The target was a bacterial protein containing a polymerase beta nucleotidyltransferase domain, and the sequence used may cover just one domain of it.

Target sequence: MSASSREILAELKALLAHRFGEEVQQVMLFGSQSQGTATEDFDYDILVVLQHEYDWRKEKQIINACYHLDLKYDILTDVKVISLNELHSPKGQQPYIVNALQKGMSV

The starting design, an 80-residue minibinder: QMIEKFAKEFKKMAKKDDVSAYDFDELFDWMVEEAKKKKKNGELSEKEMDELGEWMYEMEKEFRREYLKKRRRKRRKKKQ

Here is the predicted structure of the unmutated complex.
């Protein structure tokens, strides 16, 4: 992960923590970089772990906040959201979730 | 039909040159208000309203991504 990517991830985490407080438990960068199929335009595969169950309305709020950074840095964040309870369910066993938890970068 | 109209509006938004975070939110809010009018008139059930909302969110995500890809392409052309 480049120094500029680390700075952007830190700013994203700070923004989400400011907007959503403790509801946002973890913000991790993961991605297609390990597969070599990502676009060269620096897609940011982001996993956001929420404290509580959520619906599409909450997810939209999270992604709307990320869009501000998309515009600021001219990047594309590809945001995935999962709750703590979902991590302990079959949804948490999906390859991209497991990869993010094992090999992702947290700030 | 309302779904086709909403899809056309998202597509139009994604093709614009300067789209702020506020612009997508405004479009989404307008669609919510249009759907509420139909629900009040009995033209949408409660279940259909919820399904519509989720569909609108998924469409917004896809067209927002399309807009951002176009924006990056335009910046790369300027560097050439």
């Amino acid at each position: 992960m480049s120094a500029s990517s680390r700075e952007i991830l830190a700013e994203l985490k700070a923004l989400l923590a400011h907007r959503f407080g403790e509801e946002v438990q973890q913000v991790m960068l993961f991605g297609s970089q390990s597969q070599g199929t990502a676009t060269e335009d620096f897609d940011y595969d982001i996993l956001v772990v929420l404290q509580h169950e959520y619906d599409w309305r909450k997810e939209k709020q999270i992604i709307n906040a990320c869009y501000h950074l998309d515009l600021k840095y001219d990047i594309l964040t590809d945001v995935k959201v999962i709750s703590l309870n979902e991590l302990h369910s079959p949804k948490g066993q999906q390859p991209y979730i497991v990869n993010a938890l094992q090999k992702g970068m947290s700030v | 039909q309302m779904i086709e109209k909403f899809a056309k509006e998202f597509k139009k938004m994604a093709k614009k040159d300067d789209v702020s975070a506020y612009d997508f939110d405004e479009l989404f809010d307008w669609m919510v208000e249009e759907a509420k009018k139909k629900k009040k008139n009995g033209e949408l059930s409660e279940k259909e309203m919820d399904e519509l909302g989720e569909w609108m969110y998924e469409m917004e995500k896809e067209f927002r991504r399309e807009y951002l890809k176009k924006r990056r392409r335009k910046r790369r052309k300027k560097k050439q």

The site on the target had a helical stretch, running from W56 past K60 and N64 to L71, beside an acidic region of loops and strands around D41, D43, D74 and D78. The binder's second helix met the helical stretch, while its long third helix spanned both regions. All structures and effects on binding described here were computed, so they are plausible estimates rather than measurements.

The first variant was D50Q/R71S. Binder D50 had formed a salt bridge with target R57, and binder R71 had paired with target D74 while touching L71 and hydrogen bonding to its backbone. Under D50Q/R71S, the predicted affinity moved sharply downward. The binder could not be placed reliably, so its new contacts were unknown. Losing charge pairs near both ends of the interface may have been responsible.

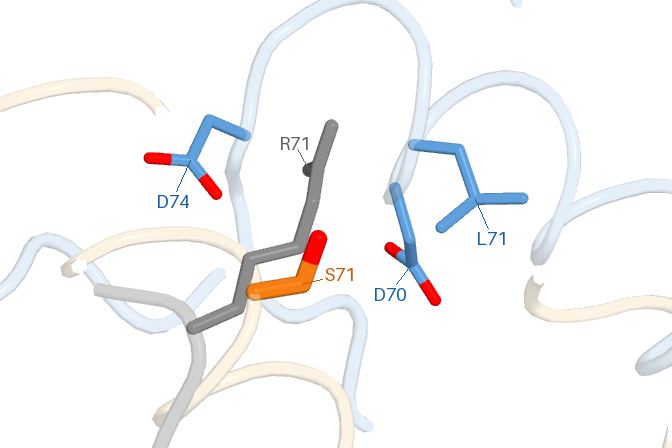
Binder change R71S, laid onto the earlier pose, with the old side chain gray, the new one orange and target D70, L71 and D74 blue. Each close-up shows one of several predicted models, with close polar atoms joined by dashes; only those that persist from model to model count as bonds in the text.

In E60V/R72F, the binder gave up a glutamate paired with target K60 and an arginine lying against target D41 and D74. Relative to the running best, still the starting design, the predicted affinity was greatly lowered. V60 made no lasting contact, and F72 rested on target F42. Farther away, binder D50, E54 and Y57 lost contacts with target R57 or W56, suggesting a broad disturbance that could not be assigned to either change.

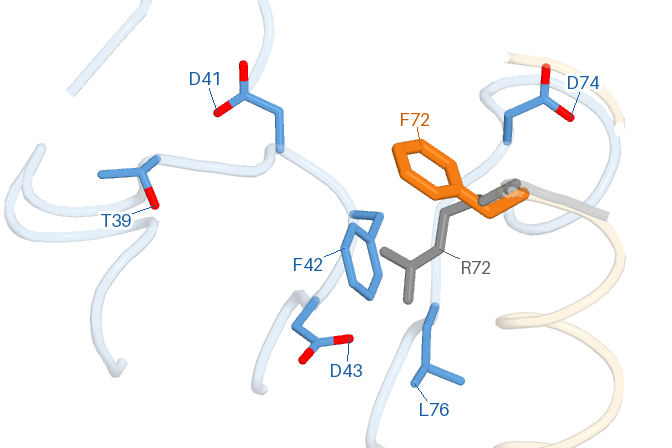
Binder change R72F among target T39, D41, F42, D43, D74 and L76.

E54R reversed the charge of a binder residue that lay against target W56. Introducing it kept the predicted affinity about the same, and it was not adopted. The arginine also leaned on W56, so this contact probably depended more on the side chain's carbon stem than on its charged tip.

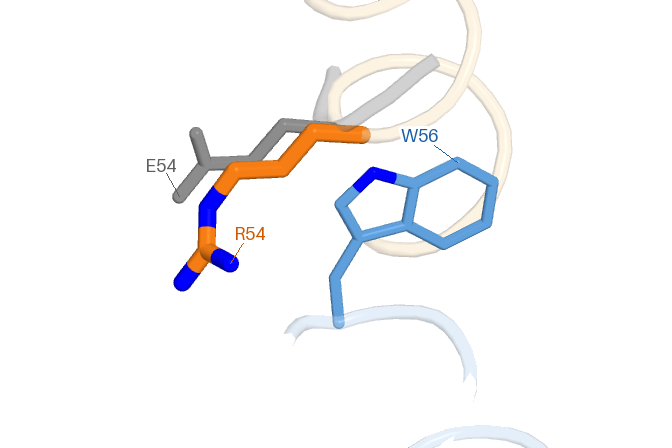
Binder change E54R beside target W56.

V19A/R65F altered a binder loop valine that grazed target Y67 and L71, and an arginine that bridged target D43 and D78 while touching L76. Under this pair, the modelled affinity fell steeply. A19 had no stable partner, F65 sat against target L76 and D78, and binder R71 let go of target L71. A ring cannot replace salt bridges, which may explain the fall, although the loop change could also have contributed.

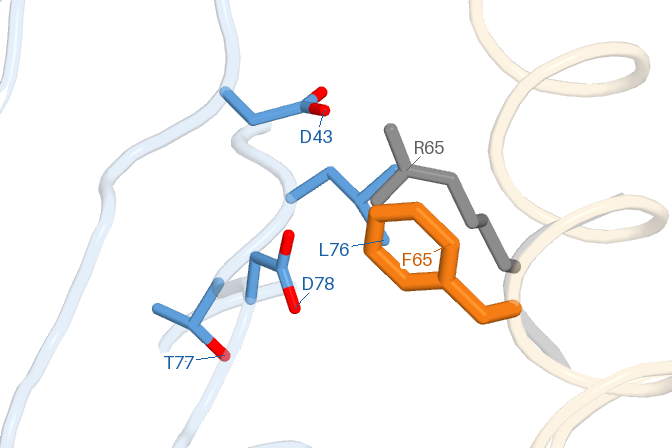
Binder change R65F with target D43, L76, T77 and D78.

Next came Y57F/E60A. Binder Y57 had nestled among target W56, E59, K60 and I63, hydrogen bonding to E59, while binder E60 had paired with K60. Relative to the running best, the expected affinity was lowered. F57 preserved the packing but lacked the hydrogen bond, and A60 had no regular contact. The loss of either polar interaction could have mattered.

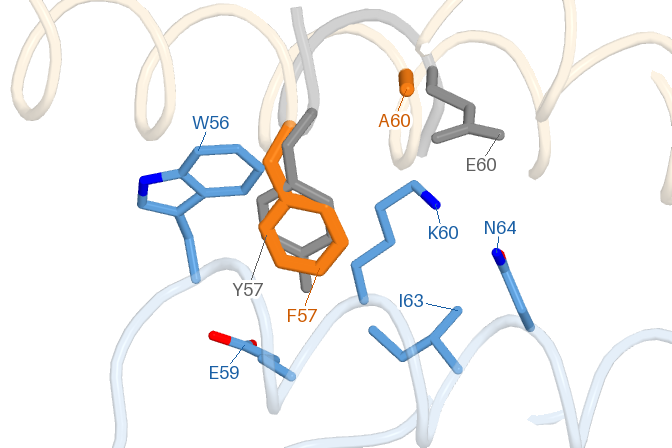
Binder changes Y57F/E60A with target W56, E59, K60, I63 and N64.

Y57W/L68R enlarged the same aromatic residue and replaced a binder leucine that had touched target Y67, D70 and L76. Introducing the pair raised the predicted affinity, and this variant became the running best. W57 retained both the packing and the hydrogen bond to target E59, while R68 lay against target L76 and formed a salt bridge with D78. The binder shifted, bringing its Y22 to target Y67 and H68 and relieving the close approach of its R64 to target K60. A larger ring that still donates a hydrogen bond and a cation facing acidic residues were both plausible benefits, but their effects were not separated.

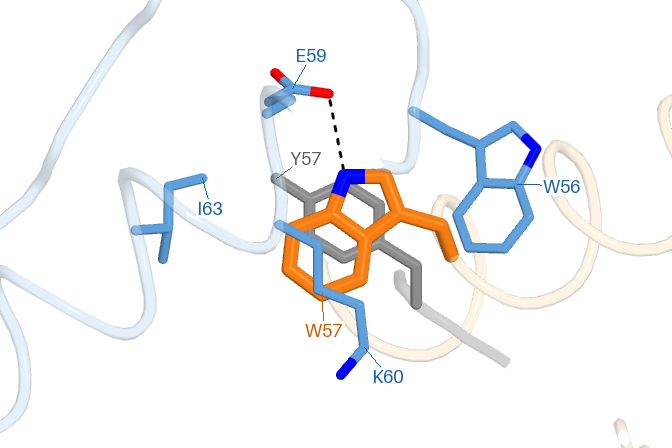
Binder change Y57W with target W56, E59, K60 and I63.

V32F changed a residue in the binder's second helix that had no persistent contact with the target. Under V32F, the computed affinity moved upward, and the change was carried forward with Y57W/L68R. The phenylalanine reached target W56, and binder D29 gained a salt bridge with target K60. The larger side chain probably closed a gap that valine was too short to fill.

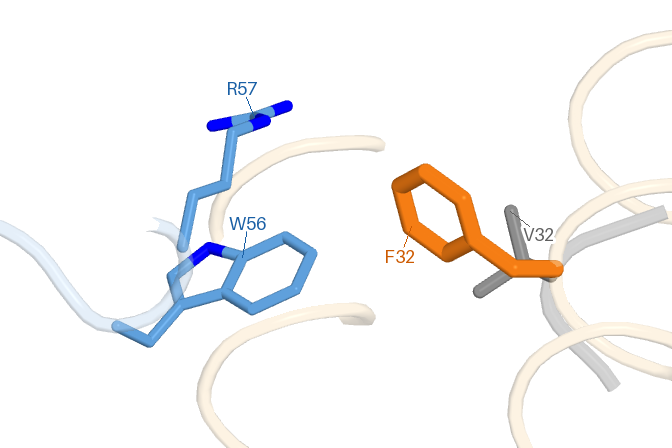
Binder change V32F near target W56 and R57.

R64E put an acid in place of the binder arginine that hydrogen bonded to target N64. Relative to the running best, the predicted affinity was much lower. E64 lay against target Y67 in a shifted pose, and binder A21 and Y22 no longer rested on that ring. The arginine's hydrogen bond may have helped hold both contacting helices in register.

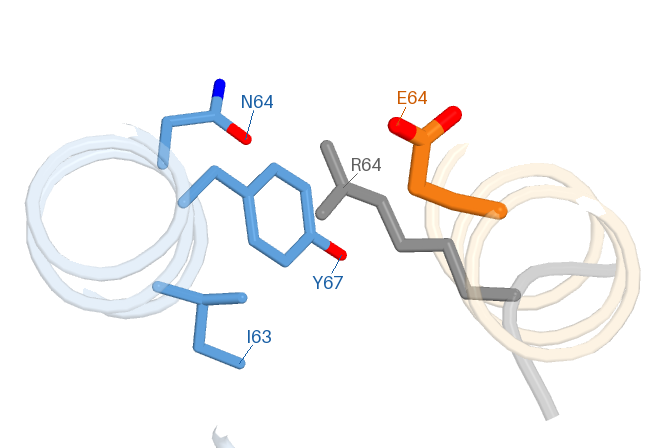
Binder change R64E with target I63, N64 and Y67.

R68H replaced the binder arginine that touched target L76 and paired with D78. Introducing it lowered the modelled affinity. The histidine contacted target Y67 instead, and binder R65 took over the salt bridge to D78. Shorter and mostly uncharged, histidine was presumably a poorer match for this acidic surface.

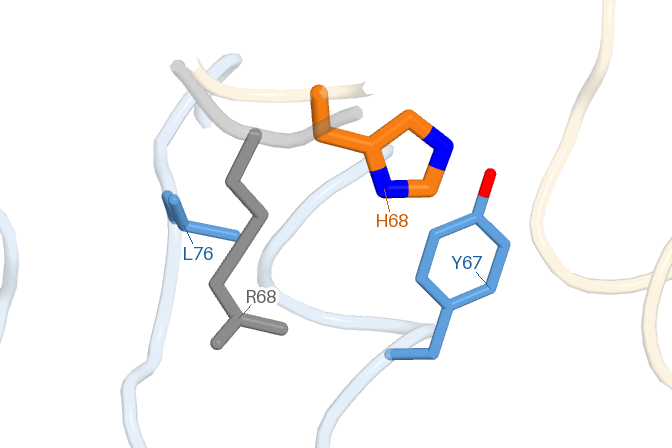
Binder change R68H near target Y67 and L76, with the old binder laid onto the new pose.

R75V lay toward the end of the binder's third helix, where the arginine had bridged target E40 and D74 and leaned on F42. Under R75V, the predicted affinity moved downward. Valine found no consistent partner, and binder R65 came close to the like-charged target K80. Reaching these acidic loops seemed to require a long, positive side chain.

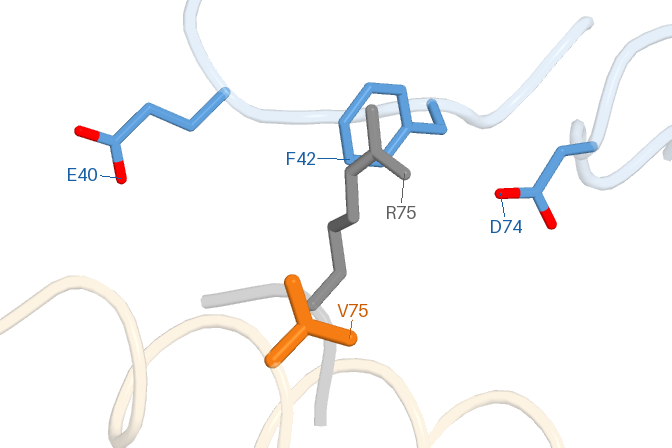
Binder change R75V with target E40, F42 and D74.

R71E reversed the charge of a binder residue that by then rested on target F42 and L76 and paired with D74. Relative to the running best, the expected affinity was greatly lowered. The glutamate made no lasting contact, and the pose moved, taking binder Y22 off target Y67 and L71. Repulsion from the acidic region was a likely cause, on top of the lost salt bridge.

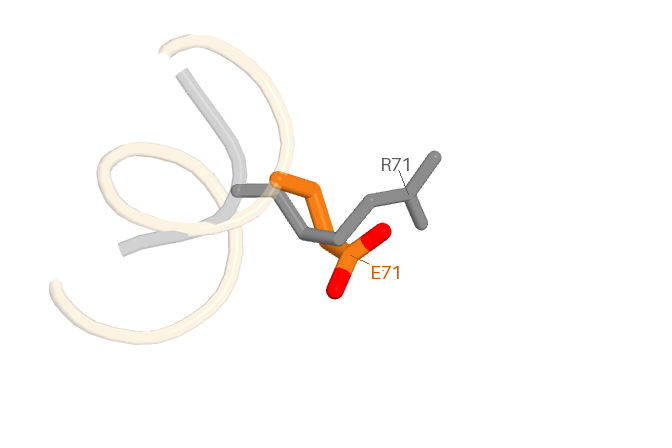
Binder change R71E, with the old binder laid onto the new pose and no target residue near enough to draw.

F32M exchanged the binder ring lying on target W56 for a flexible hydrophobic chain. Introducing it left the predicted affinity essentially unchanged, and F32 stayed. Methionine did not engage the target consistently, and the salt bridge from binder D29 to target K60 disappeared. The contacts did not explain why these losses were tolerated.

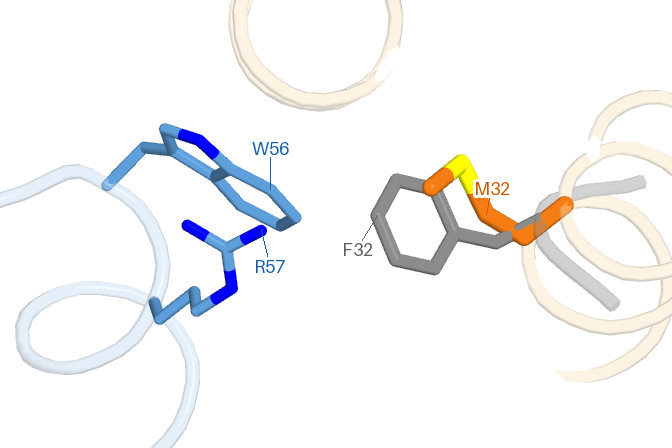
Binder change F32M near target W56 and R57.

K61E altered the binder lysine that lay along target E59 and formed a salt bridge with it. Under K61E, the computed affinity dropped sharply. No dependable pose emerged from which to read new contacts. The change probably turned attraction into repulsion near the middle of the interface.

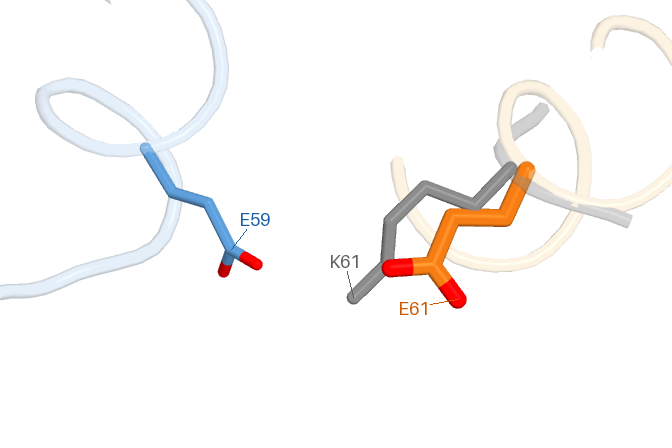
Binder change K61E beside target E59.

D50A/E54I made two binder acids hydrophobic. D50 had hydrogen bonded to target W56 and paired with R57, despite sitting near the like-charged D55, and E54 had rested on W56. Relative to the running best, the predicted affinity was lowered. Both new residues only brushed target W56, and binder D29 lost its pairing with target K60. Added hydrophobicity apparently could not make up for lost reach and polar bonds.

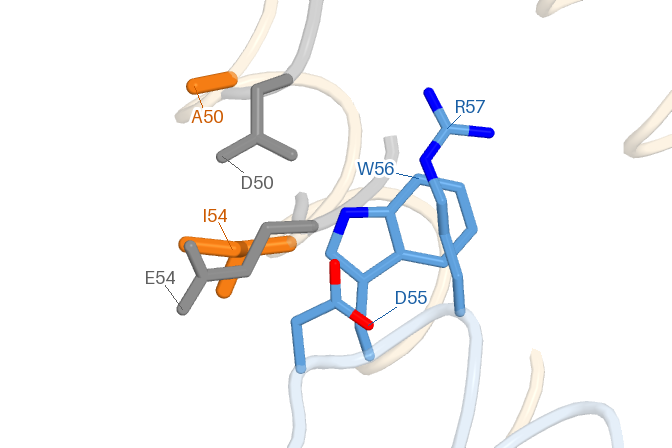
Binder changes D50A/E54I with target D55, W56 and R57.

D25L removed an acid from the binder's second helix that paired with target K60 and hydrogen bonded to N64. Introducing it reduced the modelled affinity. Leucine settled against target Y67, while binder Y22 left that ring and binder F28 left target W56. The new hydrophobic contact thus seemed to come at the expense of both polar bonds and existing packing.

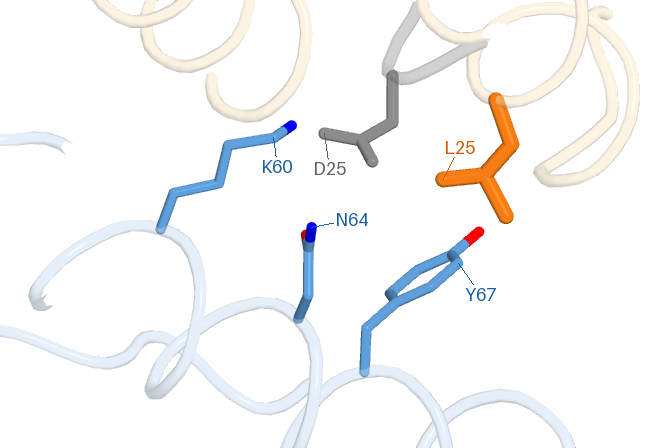
Binder change D25L with target K60, N64 and Y67.

R72L replaced a binder arginine that, in the running best, paired with target D43 and touched L76. Under R72L, the predicted affinity moved upward, making this variant the running best. Leucine fitted against target F42, D74, I75 and L76, and the pose shifted so that binder R65 paired with target D78 and binder R68 hydrogen bonded to the backbone of target D70. Leucine probably suited a hydrophobic patch within the acidic region, leaving neighboring basic residues to meet the charges.

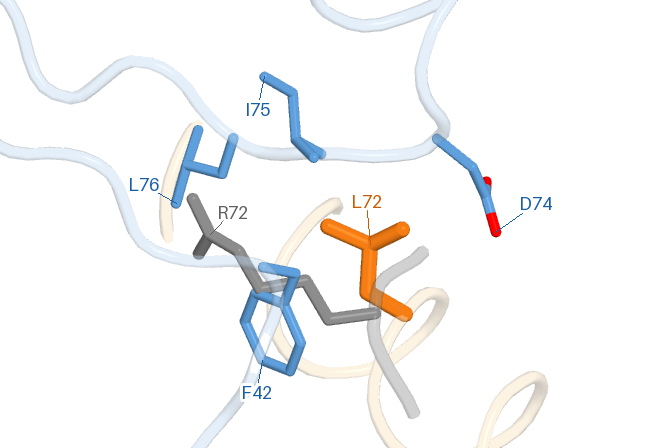
Binder change R72L among target F42, D74, I75 and L76, with the old binder laid onto the new pose.

E54K/L72Y changed the binder glutamate on target W56 together with the leucine on that patch. Relative to the running best, the expected affinity was lowered. K54 still touched W56. Y72 hydrogen bonded to the backbone of target I75 but lost F42, and binder R73 parted from target E40 and F42. The earlier tolerance of E54R pointed toward the bulkier tyrosine as the problem, though neither change was tried alone.

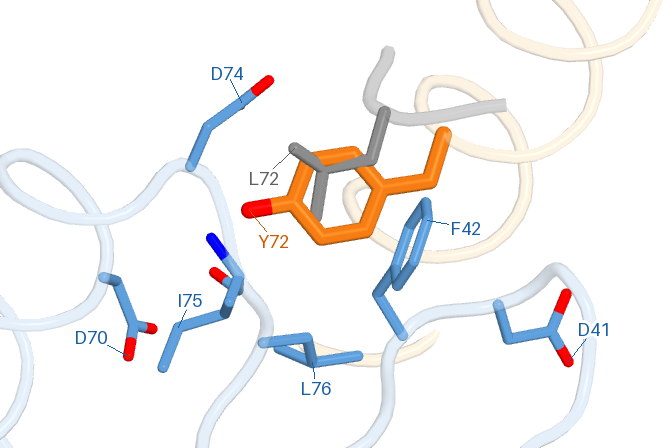
Binder change L72Y with target D41, F42, D70, D74, I75 and L76.

A14K lay in the binder's first helix, where alanine had made no sustained contact with the target. Introducing it greatly lowered the predicted affinity. Lysine made none either, so the contacts offered no explanation. A long, charged side chain may have disturbed the packing between the binder's own helices.

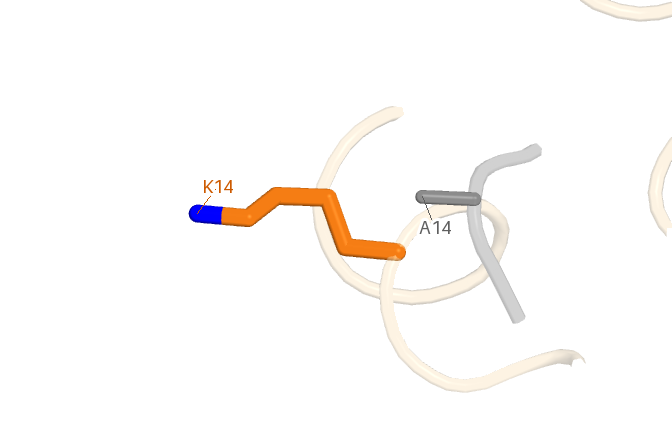
Binder change A14K, with the old binder laid onto the new pose and no target residue close enough to show.

The best design overall carried V32F/Y57W/L68R/R72L. It had a confidently modelled interface and was predicted to bind far better than the starting design.

Final sequence: QMIEKFAKEFKKMAKKDDVSAYDFDELFDWMFEEAKKKKKNGELSEKEMDELGEWMWEMEKEFRREYRKKRLRKRRKKKQ

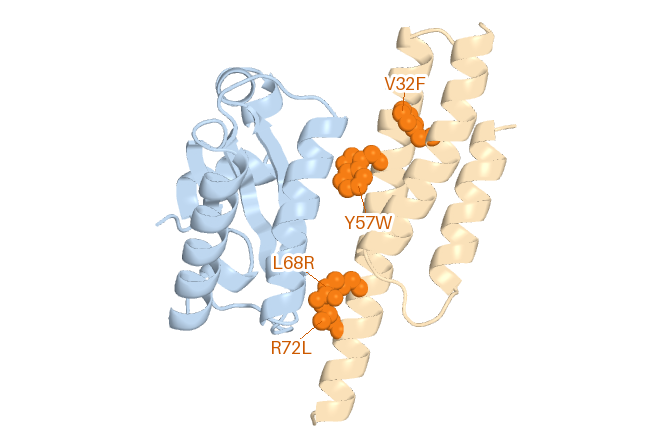
The whole final complex, with the target pale blue, the binder pale orange and the side chains changed by V32F/Y57W/L68R/R72L as orange spheres.

Along the target's helical stretch, the predictions favored aromatic packing framed by polar bonds. On the binder, this meant a large ring able to donate a hydrogen bond at 57, phenylalanine or methionine at 32, and A21 and Y22 seated on target Y67. Binder D25, D50 and K61 complemented target K60, R57 and E59, respectively, and binder R64 bonded to target N64. Binder position 54 accepted glutamate or arginine.

Across the acidic loops and strands, the predictions favored arginines at binder 65, 68, 71 and 75, surrounding a leucine at 72 that met target F42, I75 and L76, although R71 had no direct contact in the final pose. They most clearly disfavored acids at binder 61, 64 or 71 and lysine at 14. Hydrophobic replacements for the salt bridges at 25 and 75 also fared worse, as did aromatic rings at 72, though those rings were tried only alongside other changes.